The target is the outer membrane protein OmpA-like peptidoglycan-associated protein from Streptomyces.

Target sequence: MTHELQAEVLFSRDSARLGGSARSRIASIAREIEQRAATRVRVAGFTDDLGSSTHGDVLSKQRADAVRDVLASELRPTAITVESRGFGERHPVASNATEAGRMKNRRVEISFT

Starting nanobody (VHH), numbered sequentially along the chain: EVQLVESGGGLVQPGGSLRLSCAASGFDFGFFAMSWVRQAPGKGLEWIGRIKMEGGTDYNPSLKSLVTISRDNSKNTLYLQMNSLRAEDTATYYCAKKGYGDKLMFNGLDGLDYWGQGTTVTVSS

Co-folded model of the target and the binder:
């Protein structure tokens, strides 16, 4: 199961600080993880291709870690592994040539099994 | 740095009530579940309960009728309301928060890495 959340929904601009609308989205996903009795959760962060590759690598990791930490806090004490990784600008899902495509690429993916 | 500071403890008569507060700073309080724990003199730690970021609560079943946990995210403050207090509720009361990272964690006492200094409640005539 995979959820894609756009960075603009989750974070302040160019930061890993979670915004007010992120709370309900992450809480909903945490409930789904528990309802499905998932045991493995992976959080992946991504950027668009603007700015340096190094900045994207750092920011995407920080964003993934921020979401990972909130999920881990919300989940019940079971044998659940919650991992996070930043991918920077790698693996775009839309064209980086347009702002609409860049917006889709600036995301966090939450997958669980 | 994460800081948790409890207040509101004191002397109270049996049957009385108290509300404890925990002032939080150094992290994004509204996104994290928060816990209350107590330790009676000469006893081990006893988990009281936790409150999740949207207000859902889980309580120690043996204390559920005694306590209510609430939070005010606009003030970065966690609360513990205690009613019908008994001498056995004499303890130091702590607020606590899970640590960060990708380690596997349990609720209750496991994984509570950040603790306040505690506030003491004494229930006595």
């Amino acid at each position: 199961m995979t959820h894609e959340l756009q960075a603009e929904v989750l974070f302040s601009r160019d930061s890993a600080r979670l915004g007010g609308s992120a709370r309900s989205r992450i809480a909903s996903i945490a409930r789904e993880i528990e309802q499905r009795a998932a045991t493995r959760v992976r959080v992946a962060g991504f950027t668009d291709d603007l700015g340096s590759s190094t900045h994207g690598d750092v920011l995407s990791k920080q964003r993934a870690d921020a979401v990972r930490d909130v999920l881990a806090s919300e989940l019940r004490p079971t044998a659940i592994t919650v991992e996070s990784r930043g991918f920077g600008e790698r693996h775009p899902v839309a064209s980086n040539a347009t702002e609409a495509g860049r917006m889709k690429n600036r995301r966090v993916e939450i997958s669980f099994t | 740095e994460v800081q948790l500071v409890e207040s509101g403890g004191g002397l109270v008569q049996p049957g009385g009530s108290l509300r404890l507060s925990c002032a939080a700073s150094g992290f994004d309080f509204g996104f994290f579940a928060m816990s209350w724990v107590r330790q009676a003199p000469g006893k081990g730690l006893e988990w009281i309960g936790r409150i999740k970021m949207e207000g859902g609560t889980d309580y120690n079943p043996s204390l559920k009728s005694l306590v209510t946990i609430s939070r005010d995210n606009s003030k970065n403050t966690l609360y513990l309301q205690m009613n019908s207090l008994r001498a056995e509720d004499t303890a130091t009361y702590y607020c606590a928060k899970k640590g960060y990272g990708d380690k596997l964690m349990f609720n209750g006492l496991d994984g509570l890495d950040y603790w306040g200094q505690g506030t003491t409640v004494t229930v006595s005539s």

All structures and effects on binding described here come from a structure prediction model, not from laboratory measurement.

Problem 1. Claim: the Gly101Glu variant, altered in the binder's CDR3 loop, binds better than the starting design. Agree or disagree?

Solution. Disagree; it is predicted to bind worse. The backbone of Gly101 hydrogen-bonds to Arg68 on a target helix, whereas Glu101 finds no lasting partner. Glycine can adopt backbone shapes that other residues resist, and the loop may need one here. The starting design remains the current lead.

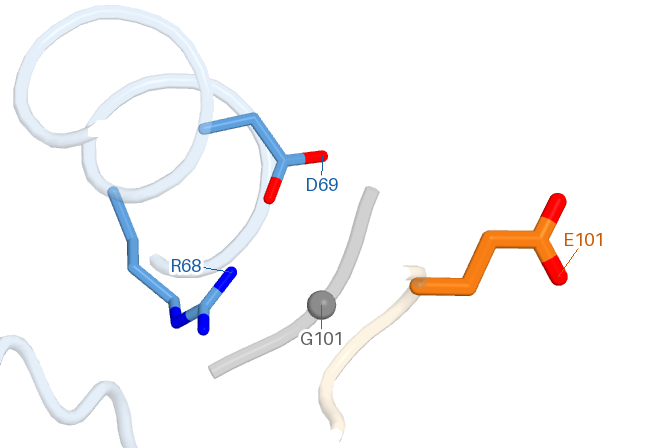
Gly101Glu near target Arg68 and Asp69, with the old side chain in gray, the new one in orange and target residues in blue. Throughout, dashed lines are the polar contacts of just the one model drawn; the discussion ignores those that don't recur across predictions.

Problem 2. I'm worried that Asp102Ser, in CDR3, might wreck binding. Should I be?

Solution. No, it is predicted to enhance it. Asp102 only grazes target Arg68 and Val82, and Ser102 holds no consistent contact, so the contacts do not explain the gain. Shedding a negative charge may help, but that is conjecture. Asp102Ser is carried forward.

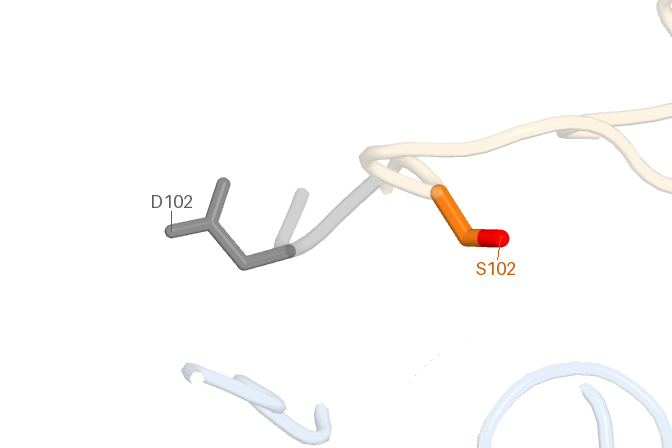
Asp102Ser, with the old binder laid onto the new pose and no target residue close enough to draw.

Problem 3. Is Gly108Asp, in CDR3, something I'd regret ordering, binding-wise?

Solution. No, it improves predicted binding. Gly108 merely brushes target Pro77, while Asp108 rests against neighboring Arg76 in the same target loop and forms a salt bridge with it. Binder Trp47 and Arg50 also meet Arg76, and binder Lys98 gains a hydrogen bond to the backbone of target Leu75. The complementary charge plausibly helps seat this loop. Gly108Asp joins Asp102Ser in the current lead.

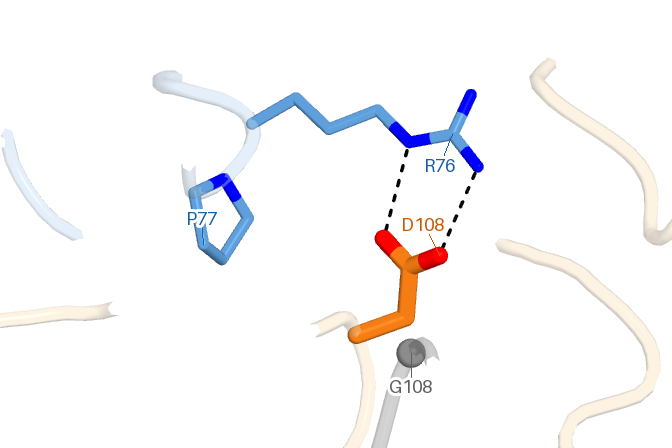
Gly108Asp with target Arg76 and Pro77.

Problem 4. Claim: the CDR3 variant Lys98His is a better binder than the current lead. Agree or disagree?

Solution. Disagree; predicted binding is far worse. Lys98 hydrogen-bonds to the backbone of target Ala72 and Leu75, where a helix ends. Exposed carbonyl oxygens at a helix end suit a long, positive side chain, and the shorter, mostly neutral histidine probably cannot substitute. The variant cannot be placed reliably on the target, so its contacts are unknown. Lys98 stays.

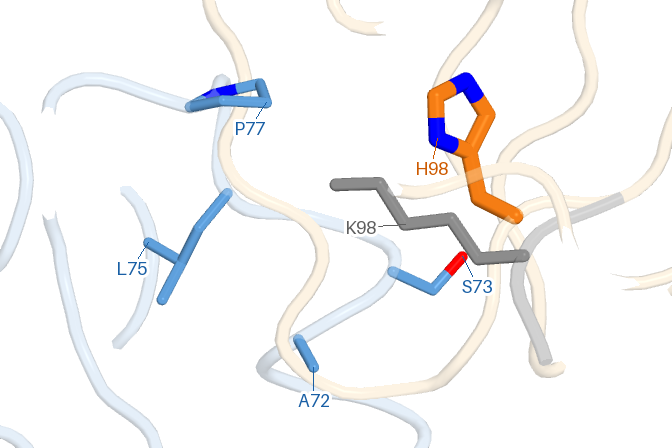
Lys98His laid onto the earlier design's pose, with target Ala72, Ser73, Leu75 and Pro77.

Problem 5. I'm worried that Met53Asp, in CDR2, might ruin binding. Should I be?

Solution. Yes, binding is predicted to worsen greatly. Met53 lies across two target helices, touching Arg23, Ile26, Ala27, Val70 and Glu74, and its backbone hydrogen-bonds to Glu74. The variant yields no trustworthy arrangement of the complex. A short, charged aspartate likely fits poorly in this partly hydrophobic patch, especially beside an acidic residue. The mutation is dropped.

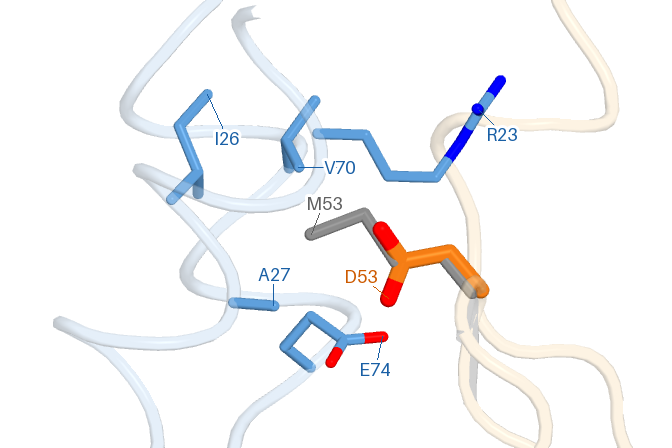
Met53Asp laid onto the earlier design's pose, with target Arg23, Ile26, Ala27, Val70 and Glu74.

Problem 6. Would I regret ordering Arg50Leu/Leu104Phe, which alters CDR2 and CDR3?

Solution. Probably; modelled binding gets worse. Arg50 forms a salt bridge with target Glu34, hydrogen-bonds to the backbone of Ser73 and Glu74, and leans on Arg76. Nonpolar Leu50 keeps none of this. Phe104 settles against Ala79 on a target strand that Leu104 only skims. Losing the arginine's polar network seems the likelier cause, but this round does not separate the mutations. Neither is kept.

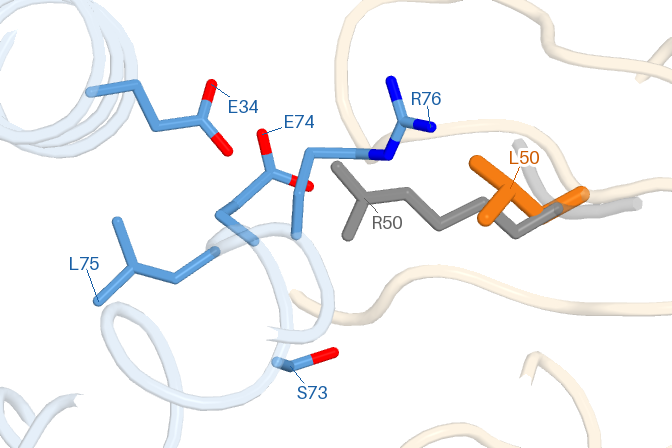
Arg50Leu with target Glu34, Ser73, Glu74, Leu75 and Arg76.

Problem 7. Claim: with Ser102 and Asp108 now in the binder, Gly101Glu improves on the current lead. Agree or disagree?

Solution. Disagree; it is predicted to bind far worse. The Gly101 backbone now hydrogen-bonds to target Asp69, and glutamate again fails to engage. Binder Ser102 also loses a contact with target Glu83, and binder Met105 loses its backbone pairing with target Ala79, suggesting that the disturbance spreads along CDR3. Gly101 stays.

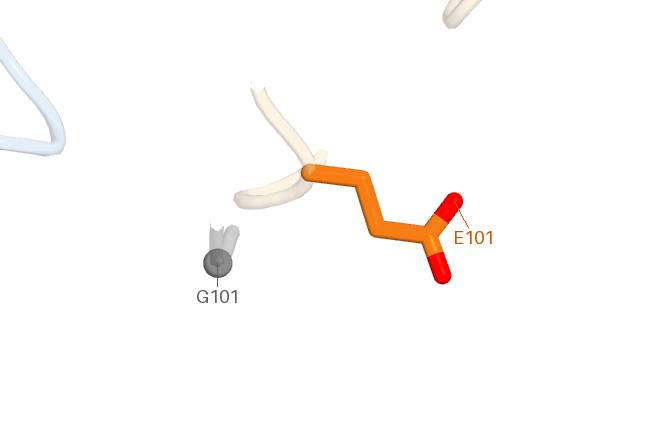
Gly101Glu, with the old binder laid onto the new pose and no target residue near enough to show.

Problem 8. Should I worry that Lys98Trp, in CDR3, might wreck binding?

Solution. Yes, predicted binding falls sharply. Trp98 lies against target Ala72, Ser73 and Arg76, but lacks lysine's hydrogen bonds to the target backbone. The contacts that binder Ser102 and Met105 lose in the previous round disappear here too. Bulk apparently cannot replace a flexible, charged side chain, and it may displace the loop. The current lead stands.

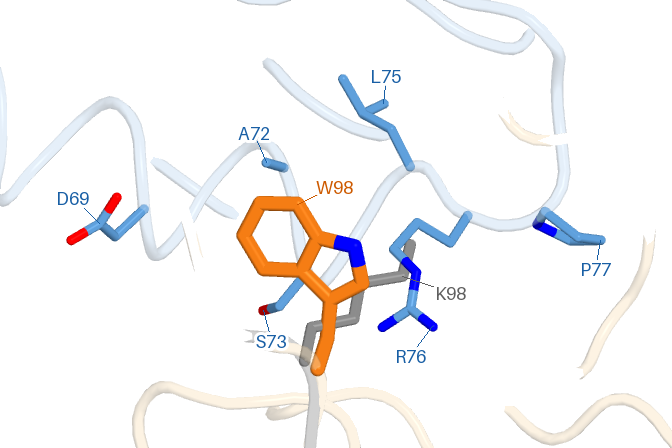
Lys98Trp with target Asp69, Ala72, Ser73, Leu75, Arg76 and Pro77.

Problem 9. Is Met105Gly, in CDR3, something I'd regret ordering?

Solution. Not really; predicted binding is about unchanged. Met105 touches target Pro77 and pairs its backbone with strand residues Ala79 and Ile80, whereas Gly105 only brushes target Pro77 and Thr78. Binder Leu104, however, gains contacts with target Ala72 and Leu75, so one hydrophobic side chain may be covering for another. The current lead keeps Met105.

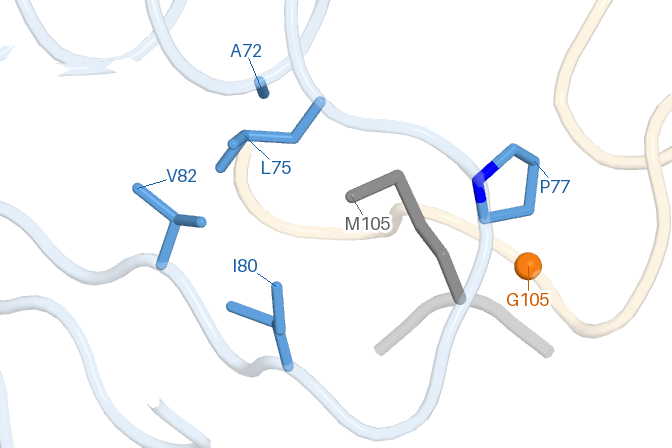
Met105Gly with target Ala72, Leu75, Pro77, Ile80 and Val82.

Problem 10. Claim: Met53Ile/Asp108Glu, in CDR2 and CDR3, gives a better binder than the current lead. Agree or disagree?

Solution. Agree, it is predicted to bind better. Ile53 retains contact with target Arg23, Ala27 and Glu74, including the backbone hydrogen bond, but no longer reaches Ile26 or Val70. Unlike aspartate, it keeps the position hydrophobic. Glu108 rests on target Pro77, giving up the salt bridge to Arg76.

Elsewhere, binder Ala33 and Lys98 settle against target Ser73 and binder Lys103 against target Ala72, while binder Arg50 loses its hydrogen bond to Ser73. The gain may reflect this wider adjustment, and neither mutation can be credited alone. Both are carried forward alongside Ser102.

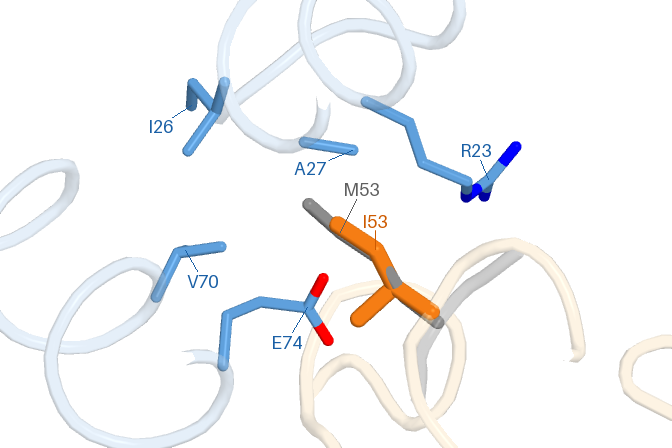
Met53Ile with target Arg23, Ile26, Ala27, Val70 and Glu74.

Problem 11. I'm worried that Asp58Tyr, in CDR2, might spoil binding. Should I be?

Solution. No, the prediction leaves binding about where it was. Asp58 scarcely reaches target Arg76, while the larger Tyr58 lies against it. Meanwhile binder Lys103 and Leu104 lose contact with target Ala72 and Ile80, respectively, so gains and losses may cancel. The mutation is not adopted.

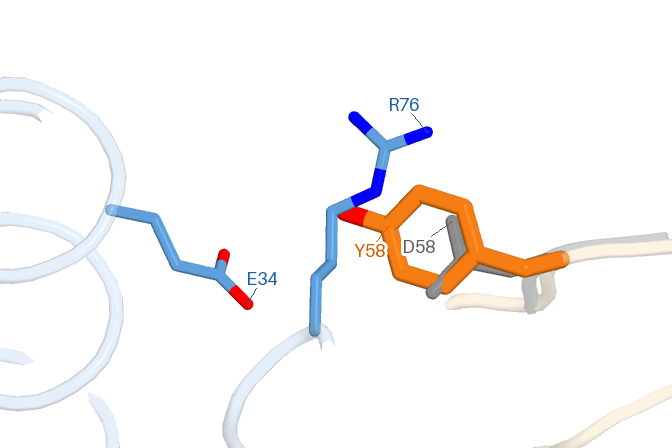
Asp58Tyr with target Glu34 and Arg76.

Problem 12. Binding-wise, would I regret ordering Ala33Gln/Asp58Tyr, in CDR1 and CDR2?

Solution. Probably; computed binding gets far worse. Ala33 sits against target Ser73 and hydrogen-bonds to it through the backbone, while Asp58 is peripheral. No dependable placement emerges for the variant. Since Asp58Tyr alone is roughly neutral, suspicion falls on Ala33Gln, whose longer side chain may not fit against the helix. Both are discarded.

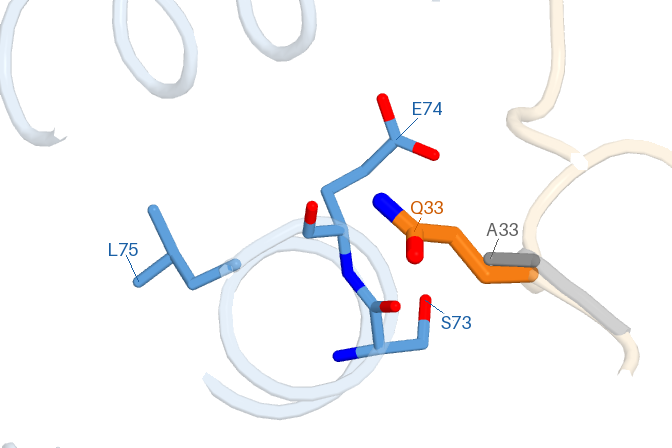
Ala33Gln laid onto the earlier design's pose, with target Ser73, Glu74 and Leu75.

Problem 13. Claim: with Ile53 and Glu108 in the binder, Met105Gly beats the current lead. Agree or disagree?

Solution. Disagree; the two are predicted to be about equal. Met105 here contacts target Ala72, Pro77 and Ile80 and pairs with the backbone of Ala79 and Ile80. Gly105 bonds instead to the backbone of target Thr78, and binder Ser102 gains a backbone bond with target Val82. Such pairing needs no particular side chain, which may explain the tolerance. Met105 remains.

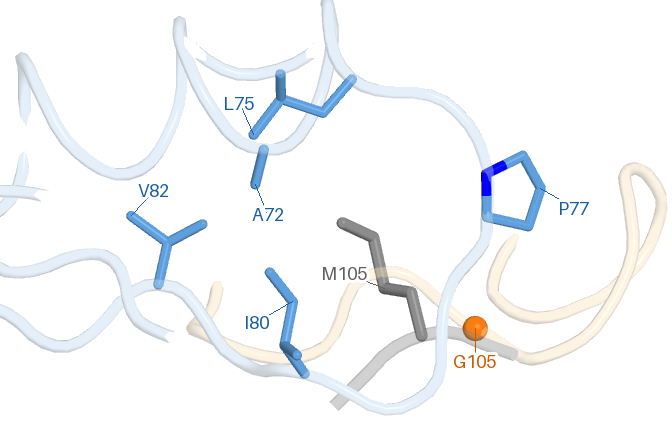
Met105Gly beside target Ala72, Leu75, Pro77, Ile80 and Val82.

Problem 14. I'm worried that Lys98Thr, in CDR3, might wreck binding. Should I be?

Solution. Yes, binding is expected to be far worse. Both lysine and threonine touch target Ser73, so the local contact does not explain the drop. Binder Ala33, Gly101 and Ser102, however, lose interactions with target Ser73, Asp69 and Glu83, respectively. Together with the histidine and tryptophan results, this suggests that lysine's length and charge support the surrounding interface. Lys98 is retained.

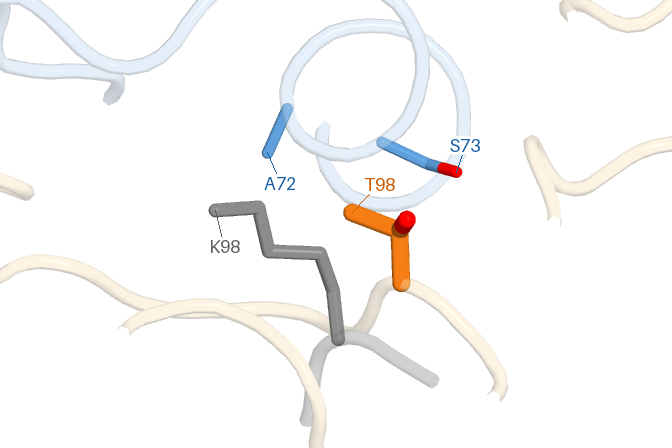
Lys98Thr with target Ala72 and Ser73.

Problem 15. Is Gly99Arg, in CDR3, an order I'd regret?

Solution. Probably; predicted binding is much worse. Gly99 lightly touches target Asp69, but arginine forms no salt bridge there, nor any other persistent contact. Binder Gly101, Ser102 and Lys103 lose their respective contacts with target Asp69, Glu83 and Ala72. This glycine may matter mainly for the loop shape it permits, and it stays.

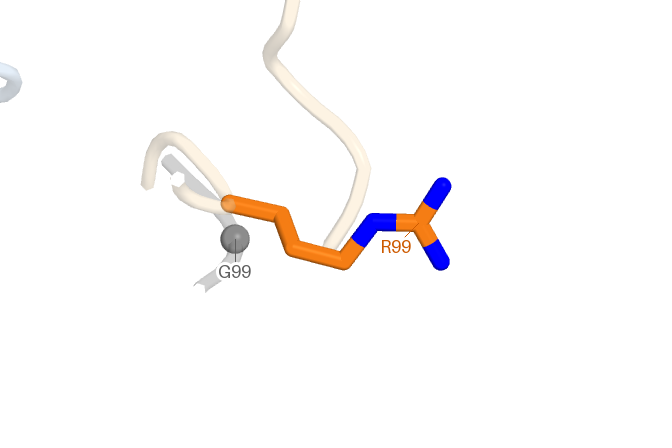
Gly99Arg, with no target residue close enough to draw.

Problem 16. Claim: the CDR1 variant Phe31Asp is a better binder than the current lead. Agree or disagree?

Solution. Disagree; it is modelled to bind worse. The Phe31 ring nestles among target Leu18, Ala22, Arg23 and Val70. Asp31 trades these contacts for a salt bridge with Arg23, and binder Asp58 gains one with target Arg76. The new charge pairs apparently do not repay the lost hydrophobic contact, so Phe31 is kept.

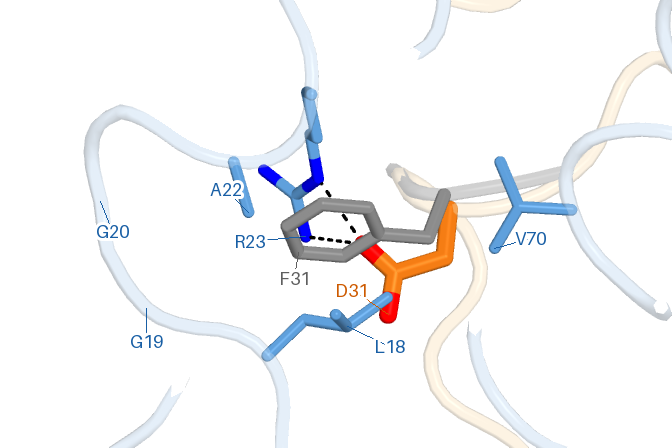
Phe31Asp with target Leu18, Gly19, Gly20, Ala22, Arg23 and Val70.

The best design overall comes from round 10 and differs from the start by Met53Ile/Asp102Ser/Gly108Glu. It is predicted to bind far better than the starting nanobody, and its interface is modelled with confidence.

Final sequence: EVQLVESGGGLVQPGGSLRLSCAASGFDFGFFAMSWVRQAPGKGLEWIGRIKIEGGTDYNPSLKSLVTISRDNSKNTLYLQMNSLRAEDTATYYCAKKGYGSKLMFNELDGLDYWGQGTTVTVSS

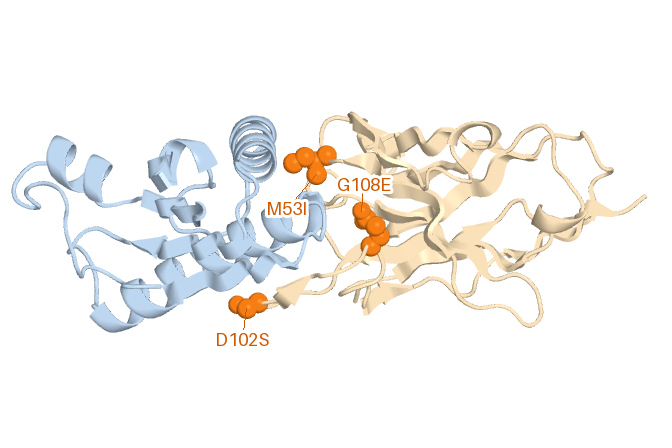
The whole final complex, with the target in pale blue, the binder in pale orange and side chains that differ from the start as orange spheres.

Against the target's helices, the predictions favor hydrophobic binder side chains: phenylalanine at 31 and isoleucine or methionine at 53, with aspartate disfavored at both. Position 33 probably needs to stay small. Complementary charges flank these contacts, with binder Lys52 pairing with target Glu34 and binder Glu54 with target Arg31, although neither is varied here. Binder Arg50 seems worth keeping, on the evidence of a double mutation.

In CDR3, the predictions favor lysine at 98, glycine at 99 and 101, and serine over aspartate at 102. They also favor an acidic residue at 108, facing the target loop of Arg76 and Pro77, though glutamate is tested only together with Ile53. Binder residues 103 to 106 run along a target strand, where backbone pairing appears to matter more than the Met105 side chain, and binder position 58 accepts aspartate or tyrosine.

The changes to avoid, according to the predictions, are replacing binder Lys98, putting large charged residues in place of Gly99 or Gly101, and trading hydrophobic contact for charge, even when a new salt bridge results.